# Minibinder designs against a Bacteroidota pentapeptide repeat-containing protein

The target is a pentapeptide repeat-containing protein from Bacteroidota, possibly just one domain of it.

Target sequence: MFSFKFDNCIMDYSTFFGAKFKKTHFIKCSLKEVDFSESNLSAAVFKNTDLMGARFSKTNLEKTDFRSAKNFAIDPELNMLKKAKFSALQLEGLLHKYQLDIE

Starting minibinder: GELVEAKLYVDLSDVKSKAKRFYILDNVKKMMADIEKQFGAVIEVGRVLPEGKTDENDFDAVKITLIADKEDTKLQSAVFEERMRLLMPFLAKQ

The predicted pose of the binder on its target:
């Protein structure tokens, strides 16, 4: 199995449905509206990477590092998030489905 | 306009045969040349050496660099999608 590293890539609107991205690094990338549904992103890293509108459904996100990821919206009930890494300041990205009014 | 470099690395460290690494490199170069013609793009394909190695035959990754106008985000995304459309099935067969 081959692993990838993407540096400064614009990948907007791509579909990676069912893709194998275990341990893949996305660094300074734009991933707007990308479909990661049913992919394996375990232990992947999203560093300084924009995930606005990116879809995650039935996605393996175990140990995935989101600590410097931007604009993600991930439903914890639809994805595997065991030991995934988040900044405490970004946890709103896990709550968007509930349409909370947060001040 | 300002030019940027979008870099994609394919790790070959698990490919033990040097002949197989060169086969992959040559096919990646052919795929990127086709994409260059299709999009009028500038794509460089190179070798990545492990730390401490100086012999170009000892490469353990392929580096694919798109050189593009920073503001031409549609070109960058379209080229990226085509690169992955060709690369992923090819690599899966290796």
């Amino acid at each position: 199995m081959f692993s990838f590293k993407f540096d400064n890539c614009i990948m907007d609107y791509s579909t990676f449905f069912g893709a194998k991205f275990k341990k893949t690094h996305f660094i300074k990338c734009s991933l707007k509206e990308v479909d990661f549904s049913e992919s394996n992103l375990s232990a992947a890293v999203f560093k300084n990477t924009d995930l606005m509108g990116a879809r995650f459904s039935k996605t393996n996100l175990e140990k995935t590092d989101f600590r410097s990821a931007k604009n993600f919206a991930i439903d914890p009930e639809l994805n595997m998030l065991k030991k995934a890494k988040f900044s405490a300041l970004q946890l709103e990205g896990l709550l968007h489905k509930y349409q909370l009014d947060i001040e | 306009g300002e030019l940027v470099e979008a870099k994609l690395y394919v790790d070959l460290s698990d490919v033990k045969s040097k002949a197989k690494r060169f086969y992959i490199l040559d096919n990646v170069k052919k795929m990127m040349a086709d994409i260059e013609k299709q999009f009028g793009a500038v794509i460089e394909v190179g070798r990545v050496l492990p730390e401490g190695k100086t012999d170009e035959n000892d490469f353990d990754a392929v580096k694919i660099t798109l050189i593009a106008d920073k503001e031409d985000t549609k070109l960058q995304s379209a080229v990226f999608e085509e690169r992955m459309r060709l690369l992923m099935p090819f690599l899966a067969k290796q």

All structures and binding effects here are computed predictions rather than measurements.

## 1. Position 12

Changing binder leucine 12 to phenylalanine is predicted to be tolerated. Either side chain rests against target Phe2 from a binder loop, and the ring finds no additional partner. The starting design remains the incumbent, the best so far and the basis for each comparison.

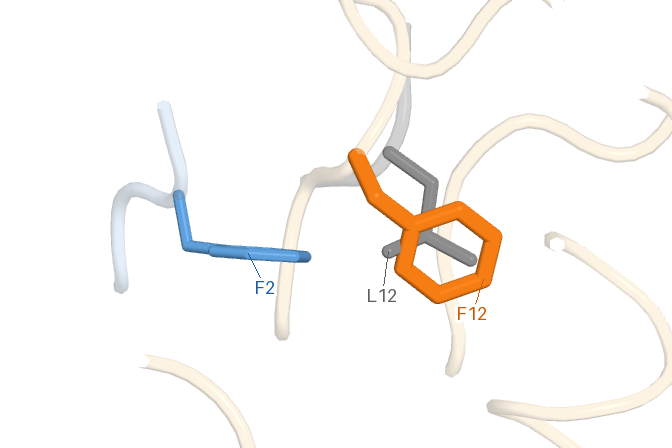
Leucine 12 to phenylalanine beside target Phe2, with the old side chain gray, the new one orange and target residues blue. The close-ups each come from a single predicted structure, whose polar contacts are dashed; the discussion ignores those that don't recur across predictions.

## 2. Position 6

With alanine 6 to arginine, the modelled interaction gets weaker. Alanine, on the binder's first strand, touches target Cys9. Arginine keeps that contact, hydrogen-bonds to target Asn8 and reaches Ile10. However, the binder's second helix loses the contacts of Thr73 and Gln76 with target Ile10, and Ser77's hydrogen bond to the target Asp12 backbone. The long side chain may crowd the helix away, and it is dropped.

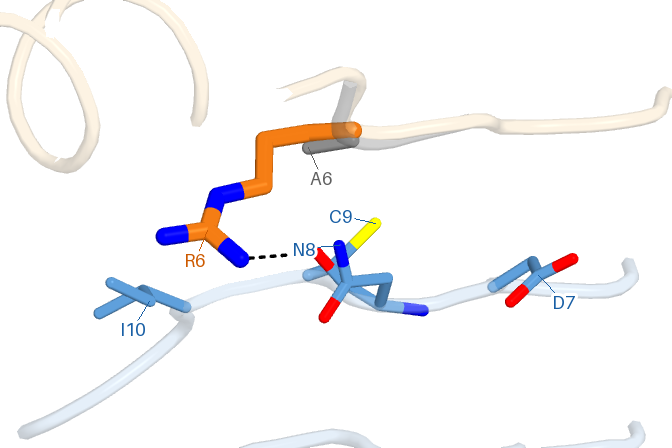
Alanine 6 to arginine near target Asp7, Asn8, Cys9 and Ile10.

## 3. Positions 6, 88 and 91

Combining alanine 6 to valine, methionine 88 to glutamate and leucine 91 to phenylalanine is predicted to be severely damaging. The original residues touch target Cys9, Phe21, and Phe2 and Phe4, respectively, but this design cannot be placed reliably on the target. A charge beside the Phe21 ring could be costly, though no replacement can be blamed individually. None is kept.

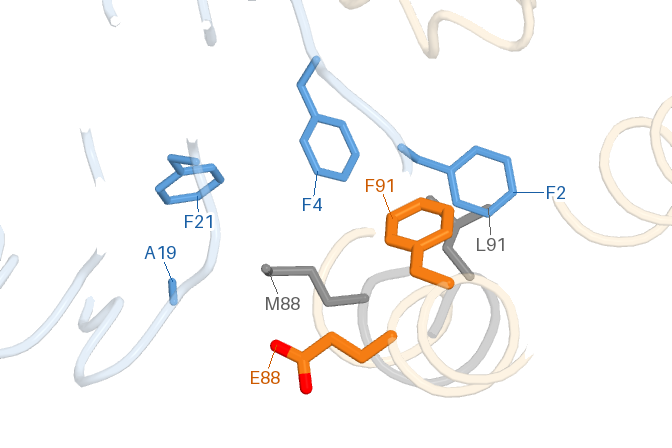
Methionine 88 to glutamate and leucine 91 to phenylalanine, overlaid on the earlier design's pose, with target Phe2, Phe4, Ala19 and Phe21.

## 4. Positions 6, 73 and 91

A design with alanine 6 to leucine, threonine 73 to aspartate and leucine 91 to isoleucine underperforms greatly in silico. Binder Leu6 adds target Asn8 to its Cys9 contact, but Asp73 only grazes target Ile10, and Ile91 keeps target Phe2 while losing Phe4. Binder Ser77 also loses its hydrogen bond. A looser fit along the second helix may be responsible, and the incumbent stays.

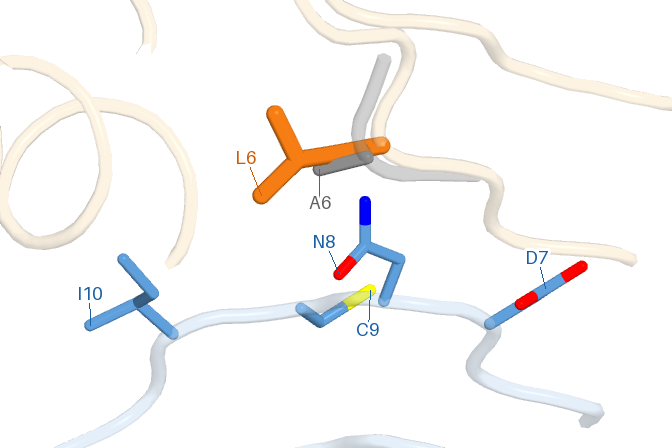
Alanine 6 to leucine near target Asp7, Asn8, Cys9 and Ile10.

## 5. Positions 24, 91 and 94

For isoleucine 24 to valine, leucine 91 to histidine and glutamine 94 to histidine, the predicted effect is strongly negative. Binder Val24 still meets target Phe2. His91 trades target Phe4 for Met1 and a hydrogen bond to the Phe2 backbone, while His94 leaves Phe2 and merely brushes Met1. Binder Leu87 and Met88 gain target Phe4 and Ala19, respectively, but Ser77's hydrogen bond disappears. The set is discarded, with no single cause isolated.

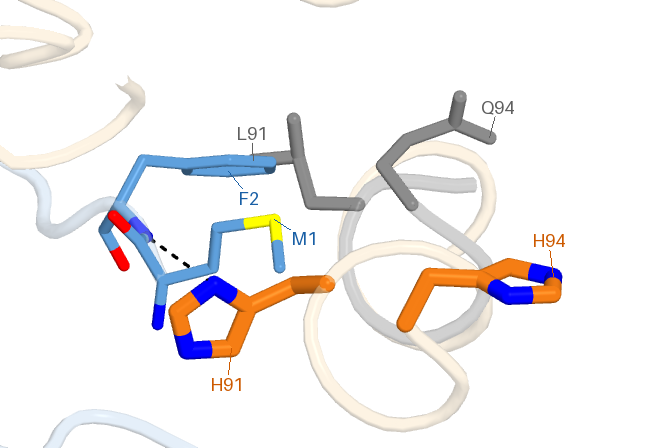
Leucine 91 to histidine and glutamine 94 to histidine at target Met1 and Phe2, with the old binder overlaid on the new pose.

## 6. Position 76

Glutamine 76 to valine is predicted to bind more weakly. Both residues touch target Ile10, yet binder Thr73 now loses Ile10, Ser77 loses its hydrogen bond, and Met84 loses target Phe16. Valine, branched close to the backbone and less suited to helices, may shift the second helix. Glutamine stays.

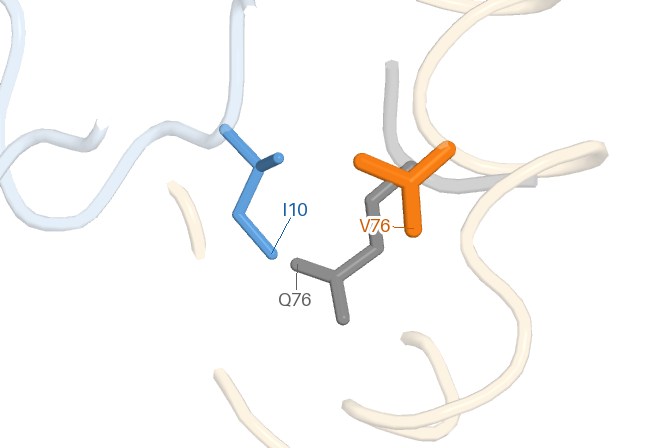
Glutamine 76 to valine beside target Ile10.

## 7. Position 94

The modelled interaction gets weaker with glutamine 94 to arginine. Glutamine, the binder's last residue, lies against target Phe2, whereas arginine makes only glancing contact. Reduced cover for that ring may explain the loss, and the replacement is set aside.

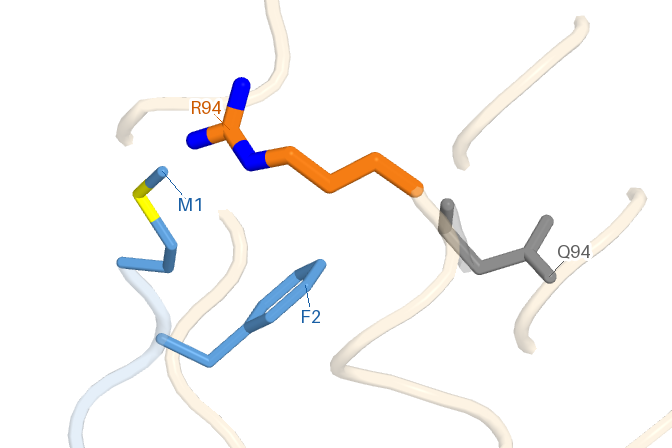
Glutamine 94 to arginine near target Met1 and Phe2.

## 8. Position 11

Aspartate 11 to alanine leaves predicted binding about the same. This binder strand residue pairs with target Ser3 through a backbone hydrogen bond, which alanine makes as well. The incumbent is unchanged.

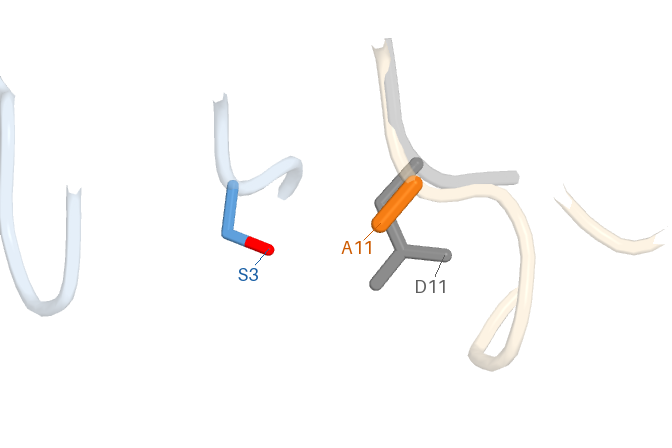
Aspartate 11 to alanine opposite target Ser3.

## 9. Position 11

Aspartate 11 to asparagine is predicted to be tolerated. The backbone bond to target Ser3 persists, suggesting that strand pairing matters more here than charge. With no gain, aspartate remains.

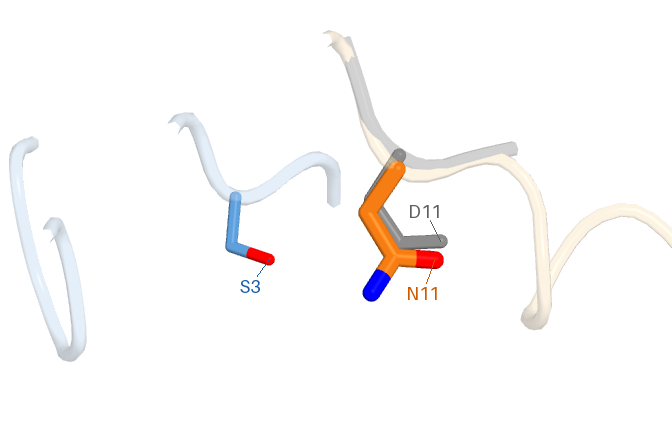
Aspartate 11 to asparagine opposite target Ser3.

## 10. Position 91

Leucine 91 to tyrosine underperforms in silico. Tyrosine retains leucine's contacts with target Phe2 and Phe4, adds Met1 and hydrogen-bonds to the Phe2 backbone. These contacts do not explain the decline, although the bulky ring may fit awkwardly. Leucine is retained.

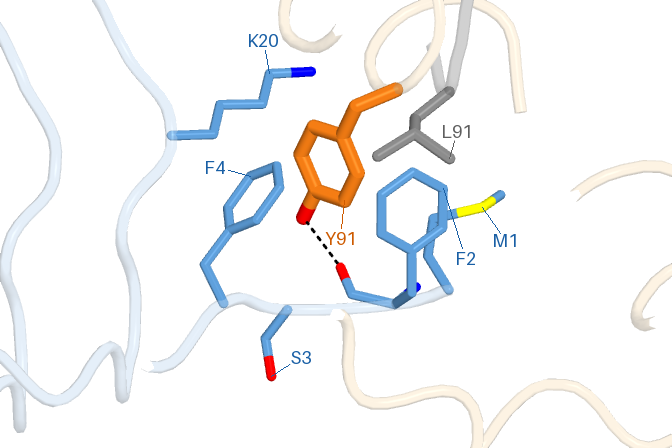
Leucine 91 to tyrosine among target Met1, Phe2, Ser3, Phe4 and Lys20.

## 11. Position 80

Phenylalanine 80 to methionine is predicted to be advantageous. From the second helix, phenylalanine meets target Phe6, Cys9, Met11 and Phe16. Methionine gives up Phe16, while binder Ser77 gains target Met11 and Met88 gains target Ala19. A slimmer, flexible hydrophobic side chain plausibly lets the helix settle more closely. This design becomes the incumbent.

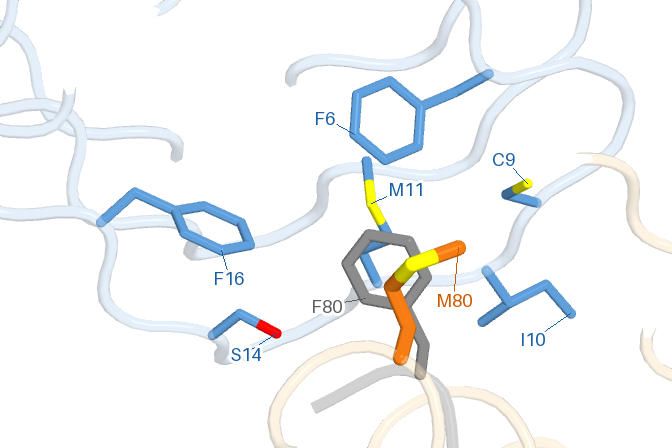
Phenylalanine 80 to methionine among target Phe6, Cys9, Ile10, Met11, Ser14 and Phe16.

## 12. Position 71

The predicted effect of glutamate 71 to lysine is neutral. Neither version of this binder loop residue engages the target consistently, which may be why reversing its charge matters little. Binder Ser77 picks up target Ile10, but the Met80 incumbent stands.

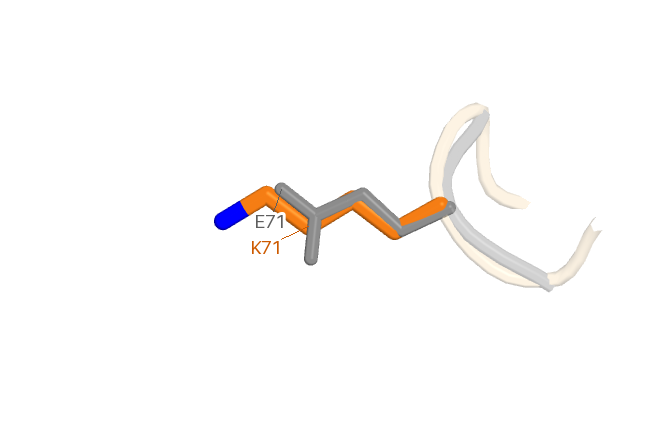
Glutamate 71 to lysine, with no target residue near enough to show.

## 13. Positions 42, 83 and 88

Together, valine 42 to arginine, arginine 83 to isoleucine and methionine 88 to phenylalanine are predicted to bind more tightly. Binder positions 42, on the second strand, and 83, on the second helix, lack lasting target contacts before and after. Phe88 keeps methionine's contacts with target Phe4, Ala19 and Phe21 but drops Lys20, and binder Ser77 gains target Ile10. An aromatic ring may suit this phenylalanine-rich patch, though the other replacements could contribute indirectly. All three enter the new incumbent.

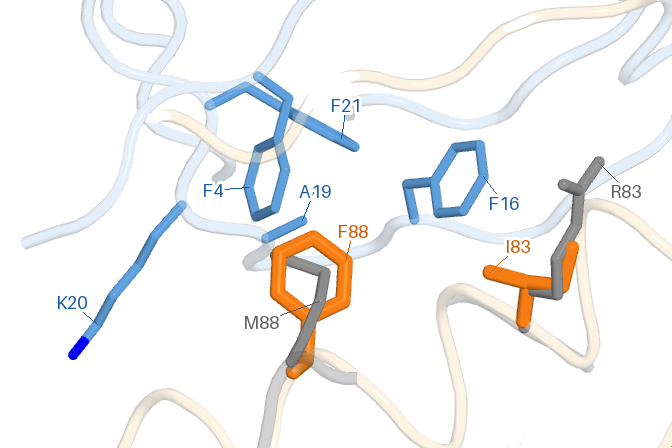
Methionine 88 to phenylalanine and arginine 83 to isoleucine, with target Phe4, Phe16, Ala19, Lys20 and Phe21.

## 14. Positions 5, 6 and 7

Glutamate 5 to alanine, alanine 6 to threonine and lysine 7 to arginine are jointly predicted to be tolerated. Binder Ala5 loses the backbone hydrogen bond to target Asn8, while Thr6 touches Asn8 as well as Cys9. Arg7 preserves backbone pairing with target Asp7, and binder Ser77 loses target Ile10. Small gains and losses may cancel, and the incumbent holds.

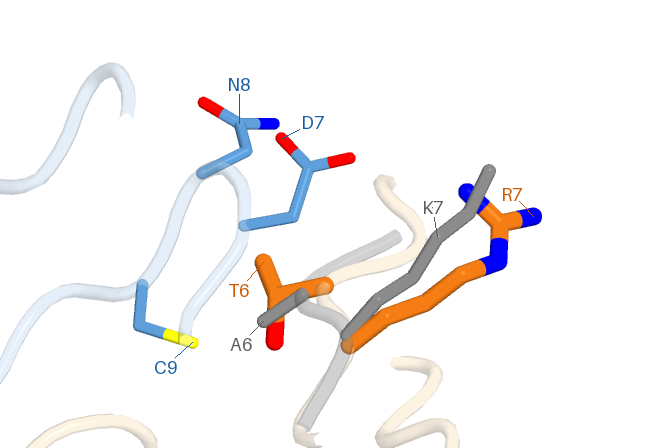
Lysine 7 to arginine and alanine 6 to threonine along target Asp7, Asn8 and Cys9.

## 15. Position 91

With leucine 91 to aspartate, the modelled interaction is essentially unchanged. Aspartate loses target Phe4 but keeps Phe2, hydrogen-bonds to its backbone and reaches Met1. Binder Val10 and Phe90 now touch target Phe2, while Val15 lets go. This rearrangement may compensate, so a hydrophobic residue seems optional here in this incumbent. Leucine nevertheless stays.

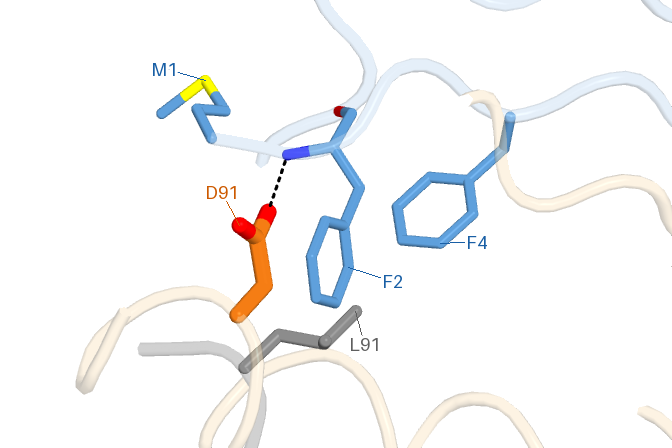
Leucine 91 to aspartate beside target Met1, Phe2 and Phe4.

## 16. Position 4

Valine 4 to tyrosine performs much like the incumbent in silico. Valine, on the binder's first strand, skims target Asn8. Tyrosine lies against Asn8 and Ile10 and hydrogen-bonds to the Ile10 backbone. These added contacts bring no clear predicted benefit, and valine remains.

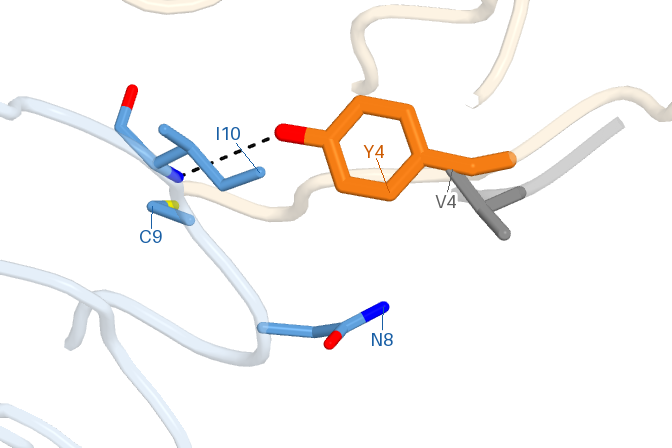
Valine 4 to tyrosine near target Asn8, Cys9 and Ile10.

## 17. Positions 11, 12 and 84

Aspartate 11 to serine, leucine 12 to proline and methionine 84 to valine have a neutral predicted effect together. Binder Ser11 keeps backbone pairing with target Ser3 but loses an additional hydrogen bond to it, and Pro12 still meets target Phe2. The shorter Val84 retains target Phe6 and Phe16 but loses Phe4.

Elsewhere, binder Ser13 touches and backbone-pairs with target Met1, and Val10 gains target Phe2. Binder Val15 loses Phe2, and Phe88 loses target Ala19. Extended pairing may offset the lost contacts, and the set is not adopted.

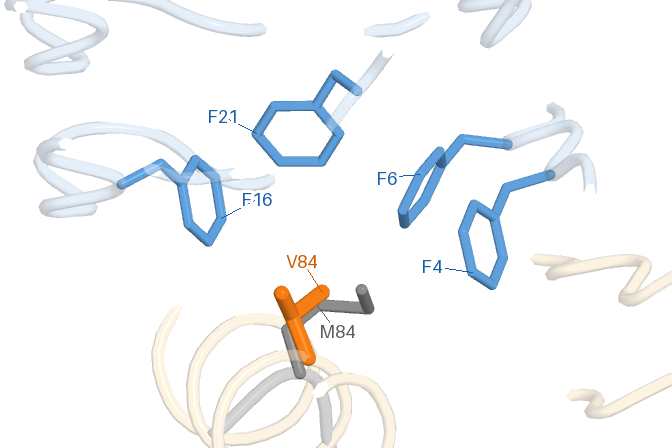
Methionine 84 to valine among target Phe4, Phe6, Phe16 and Phe21.

## What the predictions favor

Design 13 is the overall best, carrying phenylalanine 80 to methionine, valine 42 to arginine, arginine 83 to isoleucine and methionine 88 to phenylalanine. It is predicted to bind far more tightly than the starting design, with a confidently modelled interface.

Final sequence: GELVEAKLYVDLSDVKSKAKRFYILDNVKKMMADIEKQFGARIEVGRVLPEGKTDENDFDAVKITLIADKEDTKLQSAVMEEIMRLLFPFLAKQ

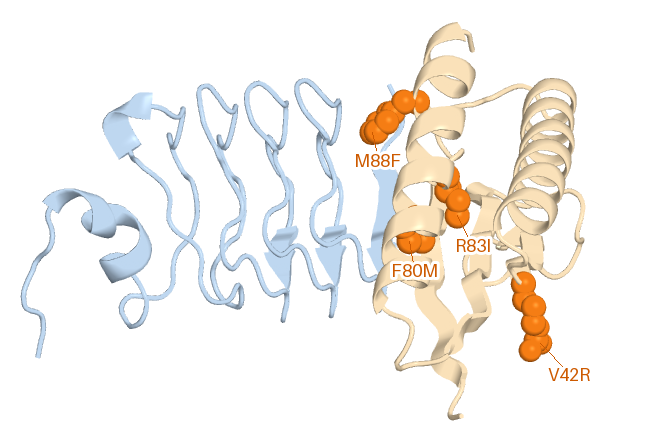
The whole final complex, with the target pale blue, the binder pale orange and side chains differing from the start as orange spheres.

The predictions favor a binder strand whose residues 7, 9 and 11 pair with the backbone of target Asp7, Lys5 and Ser3. Side chains can vary at binder positions 7 and 11, while hydrophobic Leu8 and Val10 cover target Phe4, with Leu8 also reaching Phe6. Binder position 6 appears best kept small, as alanine or perhaps threonine.

Alongside, the second helix favors hydrophobic side chains: flexible Met80 against target Phe6, Cys9 and Met11, Met84 against Phe4, Phe6 and Phe16, and Phe88 against Phe4, Ala19 and Phe21, although Phe88 is never tested alone. Binder Thr73 and Gln76 flank target Ile10, and polar Ser77 and Glu81 hydrogen-bond to the backbone of target Asp12 and Thr15. Every design that loses the Ser77 bond underperforms in silico. Binder residues 12, 15, 24, 91 and 94 surround target Phe2, with some freedom at 12 and 91.

The predictions argue against arginine at binder positions 6 and 94, valine at 76 and tyrosine at 91. They also discourage adding contacts at the expense of the helix's fit against the target.